The target was a MerR family transcriptional regulator from Pseudomonadota.

Target sequence: MTIHDLTRVPVDNLDETPVLTLGELCRTCTVHAEWVIELVDEGVIVPDGRRREQWRFYGASLHRVRVVQRLQRDLGVNLAGAALALELMDEVARLRRRAGE

Starting antibody Fv, numbered sequentially along VH and along VL: VH: EVQLLESGGGLVQPGGSLRLSCAASGFTHSVYKESWVRQAPGKGLEWVSSINIYTDYTYYADSVKGRFTISRDNSKNTLYLQMNSLRAEDTAVYYCARLEIKGASGYPYKDVWGQGTTVTVSS VL: QAVLTQPASLSASPGASASLTCTLRSGFNVGSYYIYWYQQKPGSPPQYLLRYRSDLLKQQGSGVPSRFSGSKDASANAGILLISGLQSEDEADYYCMIRDKHRWVFGGGTKLTVL

Structure prediction before any mutation:
């Protein structure tokens, strides 16, 4: 699985999904809350709201969670490697926007 | 523009305690982590401690674990460093620093540093 | 434990270039890290200049002139800060830094003198 494969993975209409709570995100992605908290602590995803009970996640965060899940399951990368892959995806997206401006 | 102002430094004897404060002013919507970094006289920079503003997870350099406690008061937008059991080697200028939110829209990287507050531990 | 080593001092002439090195301890691969660079002038806090991981993962600090650039020398396991077109105001202490998990690891700093 390559960076190009990850950038071309189909995304549901989740970008327009209402804000999700931590519990809702965990159920949707079938992940433990502790793992999501690690993603927040590492800056891989950033919730709206400061405290855990106030956290709300948009569909972009859901997509990032699914990408990290796939990287860890399919490629055995640790969280640092998944974070790096996401940074590369972010940079590719930024470069494409600048090129199409 | 965000401005950071440290306070609470001073002269203290070994074994003593001080509490440093770092007050933030200005609008800062994108803050992600807050840190303390110190610099002993004529020496280089040394990271002391960090706190994630979302998780409240805290991290410490080995040299200060068990003696220093980082915390913040969100209502006052103020970062603290409680320093106990102070030693001569803790003598330094203490800077607070704030890091921009990291994520899909967290480009570019930016941090903001205060002017520093001086701690002198001397018998 | 990750350790960054910088030479204590470096001198260069106005208009010339300075190449500041930041060597990562063996057992750690410089390719795995962003190398952050800071400038510090006497009596002032450090100021972020730039970070570099690769040509695709690099970022210049706001307002930092393009004559400041980052790179790496993989064979030396080192990050490099290049300052071209040296000006007298570039005389300062320069620190490199990496993030090793949640820890910040600074180099010892290089005093750049512009003569």
């Amino acid at each position: 699985m390559t960076i190009h494969d990850l950038t071309r993975v189909p995304v549901d209409n989740l970008d327009e999904t209402p804000v999700l709570t931590l519990g809702e995100l965990c159920r949707t992605c079938t992940v433990h809350a502790e793992w999501v908290i690690e993603l927040v602590d590492e800056g891989v995803i950033v919730p709206d709201g400061r405290r855990r009970e106030q956290w709300r996640f948009y569909g972009a965060s859901l997509h990032r969670v699914r990408v990290v899940q796939r990287l860890q399951r399919d490629l055995g990368v640790n969280l640092a490697g998944a974070a790096l892959a996401l940074e590369l995806m972010d940079e590719v997206a930024r470069l494409r926007r600048r090129a199409g401006e | 523009e965000v401005q950071l102002l440290e306070s609470g430094g001073g002269l203290v004897q070994p074994g003593g305690s001080l509490r440093l404060s770092c007050a933030a002013s200005g609008f800062t919507h994108s803050v992600y982590k807050e840190s303390w970094v110190r610099q002993a006289p004529g020496k280089g920079l040394e990271w002391v401690s960090s706190i994630n503003i979302y998780t409240d997870y805290t991290y410490y350099a080995d040299s200060v674990k068990g003696r220093f406690t980082i915390s913040r008061d969100n209502s006052k937008n103020t970062l603290y460093l409680q320093m106990n059991s102070l030693r001569a080697e803790d003598t330094a200028v203490y800077y607070c620093a704030r890091l921009e939110i990291k994520g899909a829209s967290g480009y570019p990287y930016k941090d903001v540093w205060g002017q520093g507050t001086t701690v002198t531990v001397s018998s | 434990q990750a350790v960054l080593t910088q030479p204590a001092s470096l001198s260069a002439s106005p208009g010339a270039s300075a190449s500041l090195t930041c060597t990562l301890r063996s057992g750690f691969n410089v390719g795995s890290y962003y190398i952050y660079w800071y400038q510090q002038k006497p009596g002032s806090p450090p100021q972020y200049l730039l970070r570099y991981r690769s040509d695709l993962l690099k970022q210049q600090g706001s307002g930092v002139p393009s004559r400041f650039s980052g790179s790496k020398d993989a064979s030396a396991n080192a990050g490099i800060l290049l300052i071209s077109g040296l000006q007298s105001e570039d005389e300062a202490d320069y620190y490199c830094m990496i993030r090793d998990k949640h820890r910040w690891v600074f180099g010892g700093g290089t005093k750049l003198t512009v003569l």

All structures and outcomes below were predicted by computation, and none was measured in an experiment.

The first step combined VH Thr55Tyr + VL Leu56His + VL Leu57Val. VH Thr55 had sat against target Ile37, Val40 and Asp41, hydrogen-bonding to the aspartate. VL Leu56 had grazed target Glu91 and Leu95, and VL Leu57 had rested on Glu87 and Leu88. The variant ranked lower than the start and could not be placed reliably on the target. Tyrosine may have been too bulky for the threonine's site, but its effect could not be separated from the other swaps.

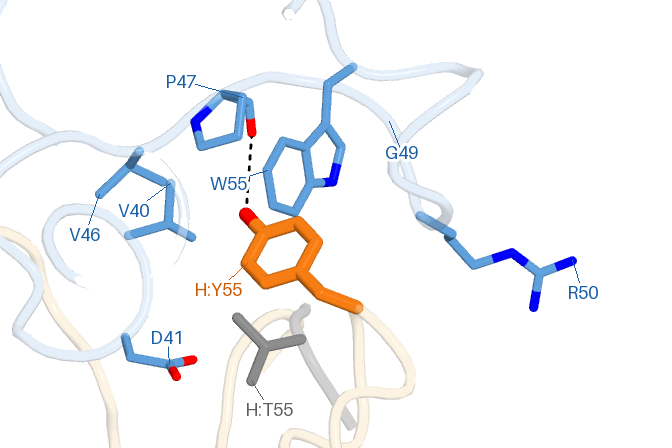
VH Thr55Tyr, with the old side chain in gray, the new one in orange and target residues, including Val40, Asp41 and Trp55, in blue. Each close-up shows one of several predicted models, with close polar atoms joined by dashes; the text counts only contacts that most of the models share.

Step two made the single swap VL Leu57Ile, in CDR-L2, where leucine had lain against the target helix at Glu87 and Leu88. It underperformed in silico and gave no dependable pose. Isoleucine has the same size as leucine but branches closer to the backbone, so shape probably mattered as well as hydrophobicity.

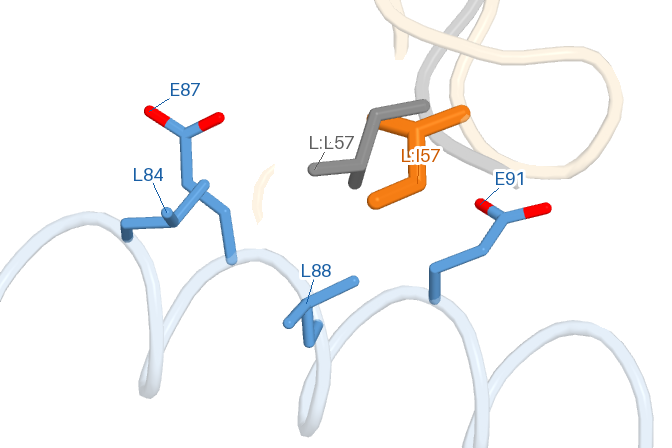
VL Leu57Ile, laid onto the earlier pose beside target Leu84, Glu87, Leu88 and Glu91.

Next, VH Tyr59Ala replaced a CDR-H2 tyrosine that had hydrogen-bonded to target Asp41. By the model, this design was less likely to bind, and its placement was uncertain. Alanine has neither the reach nor the hydroxyl for that bond, which plausibly accounted for the loss.

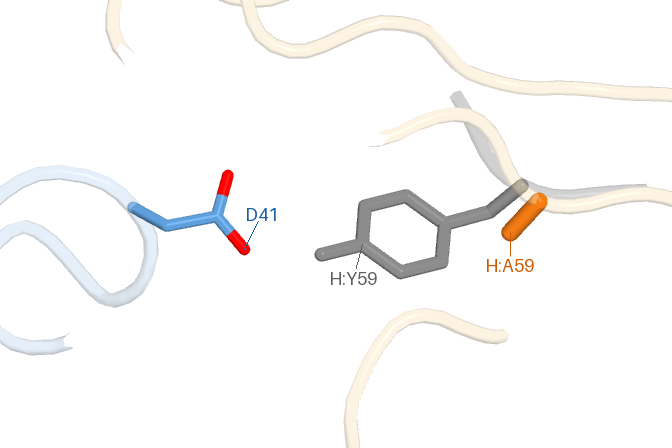
VH Tyr59Ala, overlaid on the earlier pose with target Asp41.

VL Arg53Val changed a CDR-L2 arginine that had leaned on target Leu84. The modelled interface deteriorated, with no trustworthy arrangement of the partners. Although valine might seem a natural neighbor for leucine, it may have been too short to substitute for arginine's long side chain.

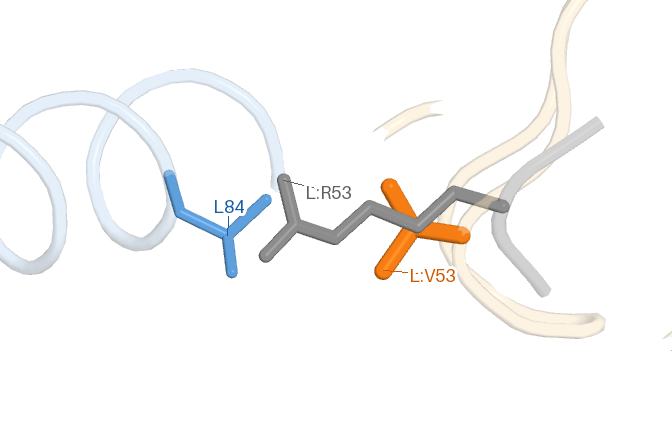
VL Arg53Val, shown with target Leu84.

Step five, VH Tyr59Phe, returned to the tyrosine bonded to target Asp41. The swap was computed to be unfavorable and left the pose unresolved. Phenylalanine keeps the ring and lacks only the hydroxyl, so together with the alanine result this pointed to the hydrogen bond as the important feature.

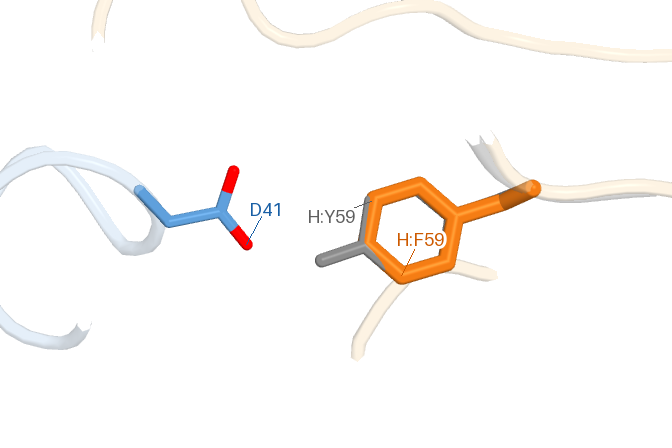
VH Tyr59Phe, superimposed on the earlier pose next to target Asp41.

VL His102Phe altered CDR-L3, where histidine had formed a hydrogen bond with target Glu42. It ranked lower, and the start remained the current lead. No reliable complex emerged, but a nonpolar ring cannot donate that bond and would probably make a poor partner for the carboxylate.

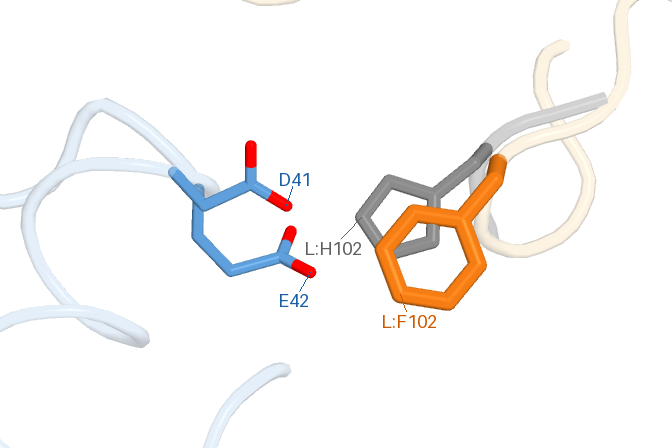
VL His102Phe, laid onto the earlier pose near target Asp41 and Glu42.

Step seven brought VH His29Ser + Val31Asn + Lys102Ile. VH His29 and Val31, in CDR-H1, had made no consistent contact, while VH Lys102, in CDR-H3, had just brushed target Val46. The modelled interface improved greatly, and this design became the current lead. VH Asn31 now rested on target Val46, whereas VH Ser29 and Ile102 had no lasting contact. VH Tyr32 lost its hydrogen bonds to the backbone of target Asp41 and Gly43. These contacts did not explain so large a gain, and no single swap could be credited.

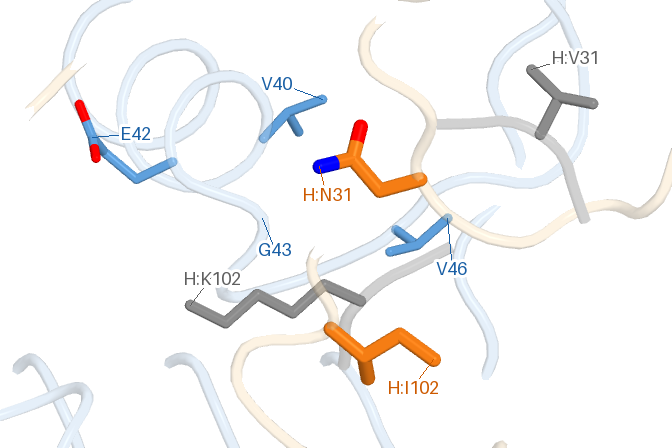
VH Val31Asn + Lys102Ile near target Val40, Glu42, Gly43 and Val46, with the old binder laid onto the new pose.

On that background, VH Tyr57Lys replaced a CDR-H2 ring that had covered target Ile37 and Asp41. The variant ranked far lower. Lysine still met Asp41 but no longer touched Ile37, suggesting that a positive charge near the acid could not make up for the lost nonpolar contact.

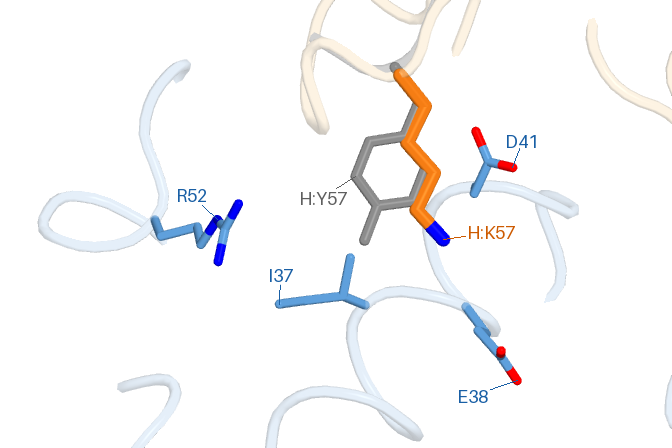
VH Tyr57Lys, with target Ile37, Glu38, Asp41 and Arg52.

Step nine joined VH Lys33Tyr + Tyr57Gly + Tyr59His. VH Lys33 had lacked a steady partner, VH Tyr57 had touched target Ile37 and Asp41, and VH Tyr59 had bonded to Asp41. By the model, the result was far less likely to bind, and it had no credible pose. This fitted the earlier losses at both tyrosines, though the share due to VH Lys33Tyr was unknown.

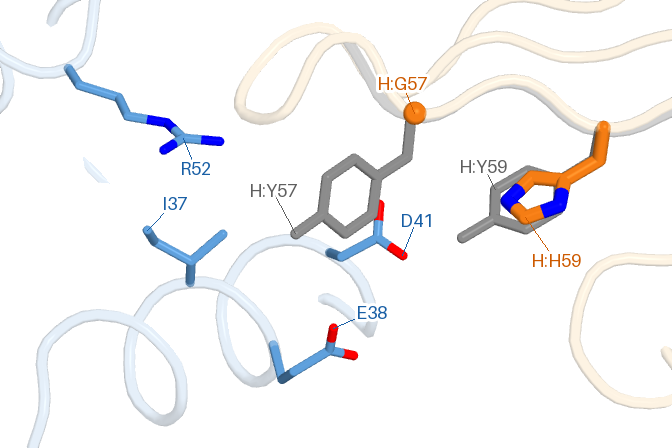
VH Tyr57Gly + Tyr59His, overlaid on the earlier pose with target Ile37, Glu38, Asp41 and Arg52.

VL Arg53Leu revisited the arginine lying against target Leu84. It underperformed the current lead by a wide margin in silico. Leucine kept that contact, but the pose shifted and VH Tyr59 pressed against target Asp41. Since valine had also lost ground, arginine's length or charge may have helped set the binder's orientation in a way that simple hydrophobic contact did not.

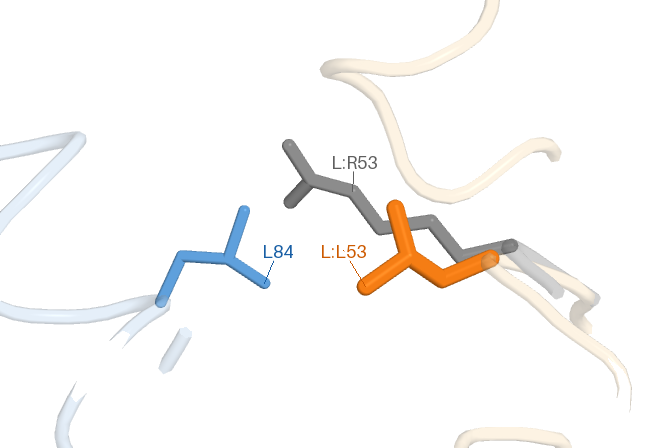
VL Arg53Leu, beside target Leu84.

Step eleven was VH Phe27Glu + Asn31Tyr + Thr55Arg. VH Phe27 had made no regular contact, VH Asn31 had met target Val46, and VH Thr55 had nestled against target Ile37 and Val40 while bonding to Asp41. The combination was computed to be strongly unfavorable, and its position on the target was unclear. As in the first step, a large residue at VH position 55 may have crowded the helix, although either CDR-H1 swap could also have contributed.

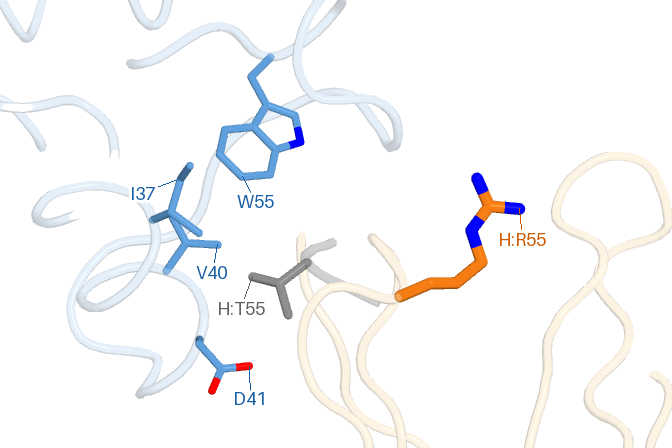
VH Thr55Arg, superimposed on the earlier pose among target residues including Ile37, Val40 and Asp41.

VH Tyr54Trp enlarged a CDR-H2 ring that had sat among target Val40, Val46, Pro47, Gly49 and Trp55. It ranked lower than the current lead. Tryptophan kept most of those neighbors, reached target Arg50 and hydrogen-bonded to the backbone of Pro47 and Gly49. The contacts offered no clear reason for the decline, and tyrosine may simply have fitted the site better.

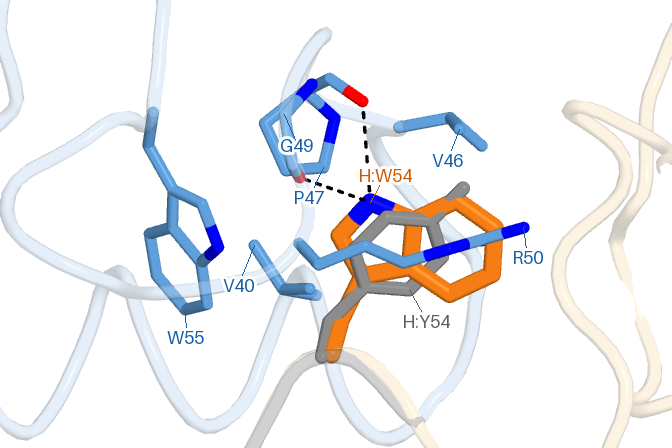
VH Tyr54Trp, with target Val40, Val46, Pro47, Gly49, Arg50 and Trp55.

Step thirteen, VH Ser30Gly, changed a CDR-H1 serine that had no persistent contact with the target. It outperformed the current lead in silico and took its place. Glycine only skimmed target Val46, but VH Lys33 gained a salt bridge to target Asp41, and VH Ile102 settled against target Gly43 and Val44. The benefit was probably indirect, with glycine's backbone freedom letting the neighboring loops seat more closely.

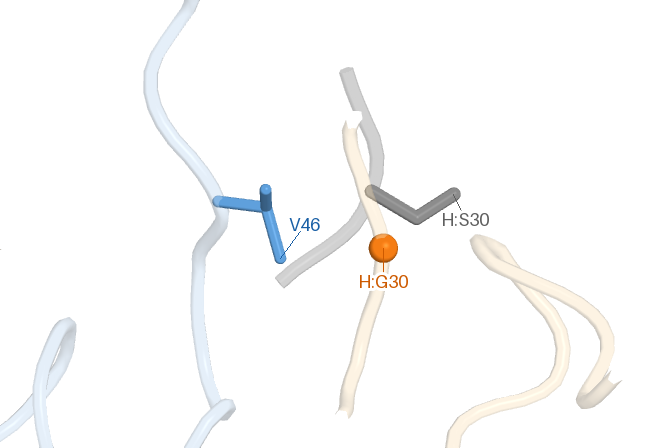
VH Ser30Gly, shown with target Val46.

From this design came VH Asn31Thr + Tyr57Arg + Ile102Arg. VH Asn31 had lightly touched target Gly43 and Val46, VH Tyr57 had lain over Ile37 and Asp41, and VH Ile102 had met Gly43 and Val44. The modelled interface deteriorated. VH Arg57 formed salt bridges with target Glu38 and Asp41 but left Ile37. VH Thr31 had no stable contact, and VH Arg102 only grazed target Glu42, Gly43 and Glu87. The VH Lys33 bridge to Asp41 also disappeared, as did the close fit of VH Asn52 on Asp41 and of VH Tyr107 on Val46. The new charge pairs apparently did not repay these combined losses.

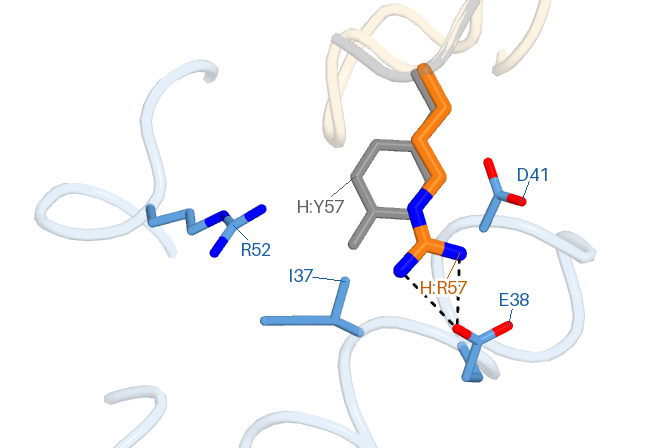
VH Tyr57Arg, near target Ile37, Glu38, Asp41 and Arg52.

Step fifteen combined VH Asn31Leu + VH Thr55Phe + VL Leu57Phe. VH Asn31 had brushed target Gly43 and Val46, VH Thr55 had engaged Ile37, Val40 and Asp41, and VL Leu57 had rested on Glu87 and Leu88. The variant ranked far lower and yielded no convincing complex. Added bulk against both target helices, along with the loss of threonine's hydroxyl, was a plausible cause, but no swap was isolated.

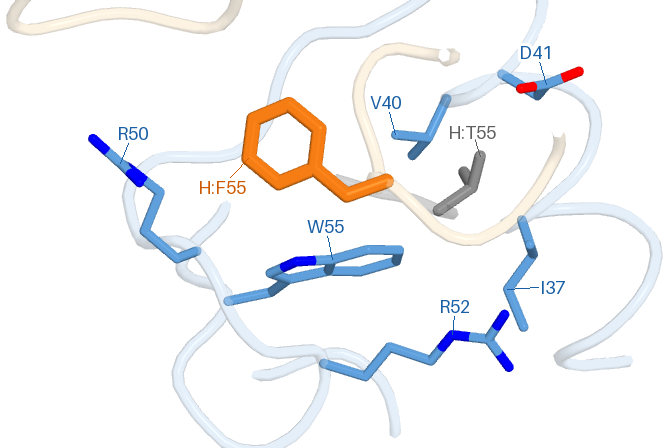
VH Thr55Phe, laid onto the earlier pose with target residues including Ile37, Val40 and Asp41.

Step sixteen made VH Tyr54Lys + Tyr57Arg + Ile101Val. VH Tyr54 had contacted target Val40, Val46, Pro47, Gly49 and Trp55, VH Tyr57 had covered Ile37 and Asp41, and VH Ile101 had leaned on Glu42 and Gly43. By the model, this design was less likely to bind than the current lead. VH Lys54 kept target Val40 and bonded to the backbone of Pro47 and Gly49, but lost Val46 and Trp55. VH Arg57 paired with target Glu34 and touched Asp41 but not Ile37, while VH Val101 had no firm contact.

Elsewhere, VH Asn31 gained a bond to the backbone of target Val40 and closer contact with Val46, and VH Asn52 traded its Val40 backbone bond for one to Asp41. VH Phe27 lost target Arg50, and VH Ile102 lost Val44. Again, new polar contacts seemed not to compensate for lost packing.

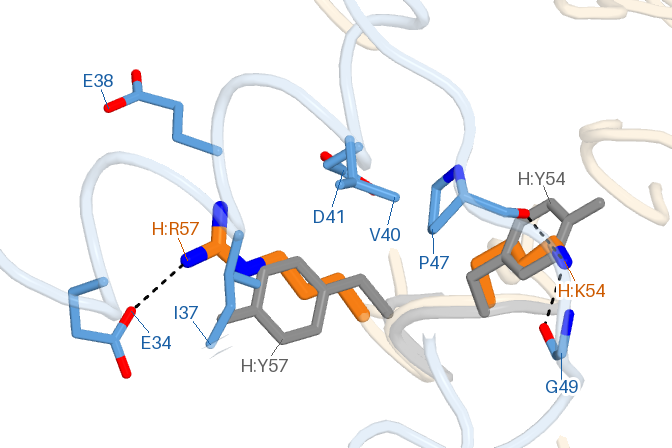
VH Tyr54Lys + Tyr57Arg, with target Glu34, Ile37, Glu38, Val40, Asp41, Pro47 and Gly49.

The best design was that of step thirteen, carrying VH His29Ser + Ser30Gly + Val31Asn + Lys102Ile with VL unchanged. It ranked far higher than the start, and its interface was predicted with confidence.

Final sequences: VH: EVQLLESGGGLVQPGGSLRLSCAASGFTSGNYKESWVRQAPGKGLEWVSSINIYTDYTYYADSVKGRFTISRDNSKNTLYLQMNSLRAEDTAVYYCARLEIIGASGYPYKDVWGQGTTVTVSS VL: QAVLTQPASLSASPGASASLTCTLRSGFNVGSYYIYWYQQKPGSPPQYLLRYRSDLLKQQGSGVPSRFSGSKDASANAGILLISGLQSEDEADYYCMIRDKHRWVFGGGTKLTVL

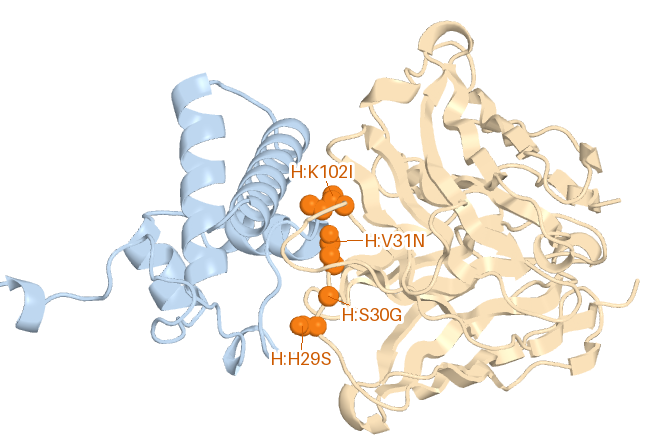
The whole final complex, with the target in pale blue, the binder in pale orange and side chains that differ from the start as orange spheres.

The predictions favored a binder that surrounded target Asp41 with hydrogen bonds from VH Asn52, Thr55 and Tyr59 and a salt bridge from VH Lys33. VH position 59 appeared to need tyrosine's hydroxyl. Tyrosine was also preferred at VH position 54, against the patch around target Val40, Val46 and Trp55, and at VH position 57, over Ile37. Glycine was favored over serine at VH position 30, while VH Ile101 and Ile102 covered target Glu42 to Val44. In VL, His102 and Arg99 gave target Glu42 polar partners and Tyr34 bonded to Glu87, with the long Arg53 preferred beside target Leu84 and Leu57 beside Glu87 and Leu88.

The predictions argued against replacing the CDR-H2 tyrosines with lysine or arginine merely because the target surface was acidic. They also disfavored the hydrophobic substitutes tried for VL Arg53 and His102, and even a change of branching at VL Leu57. Large residues at VH position 55 looked best avoided too, although they were only tested alongside other swaps.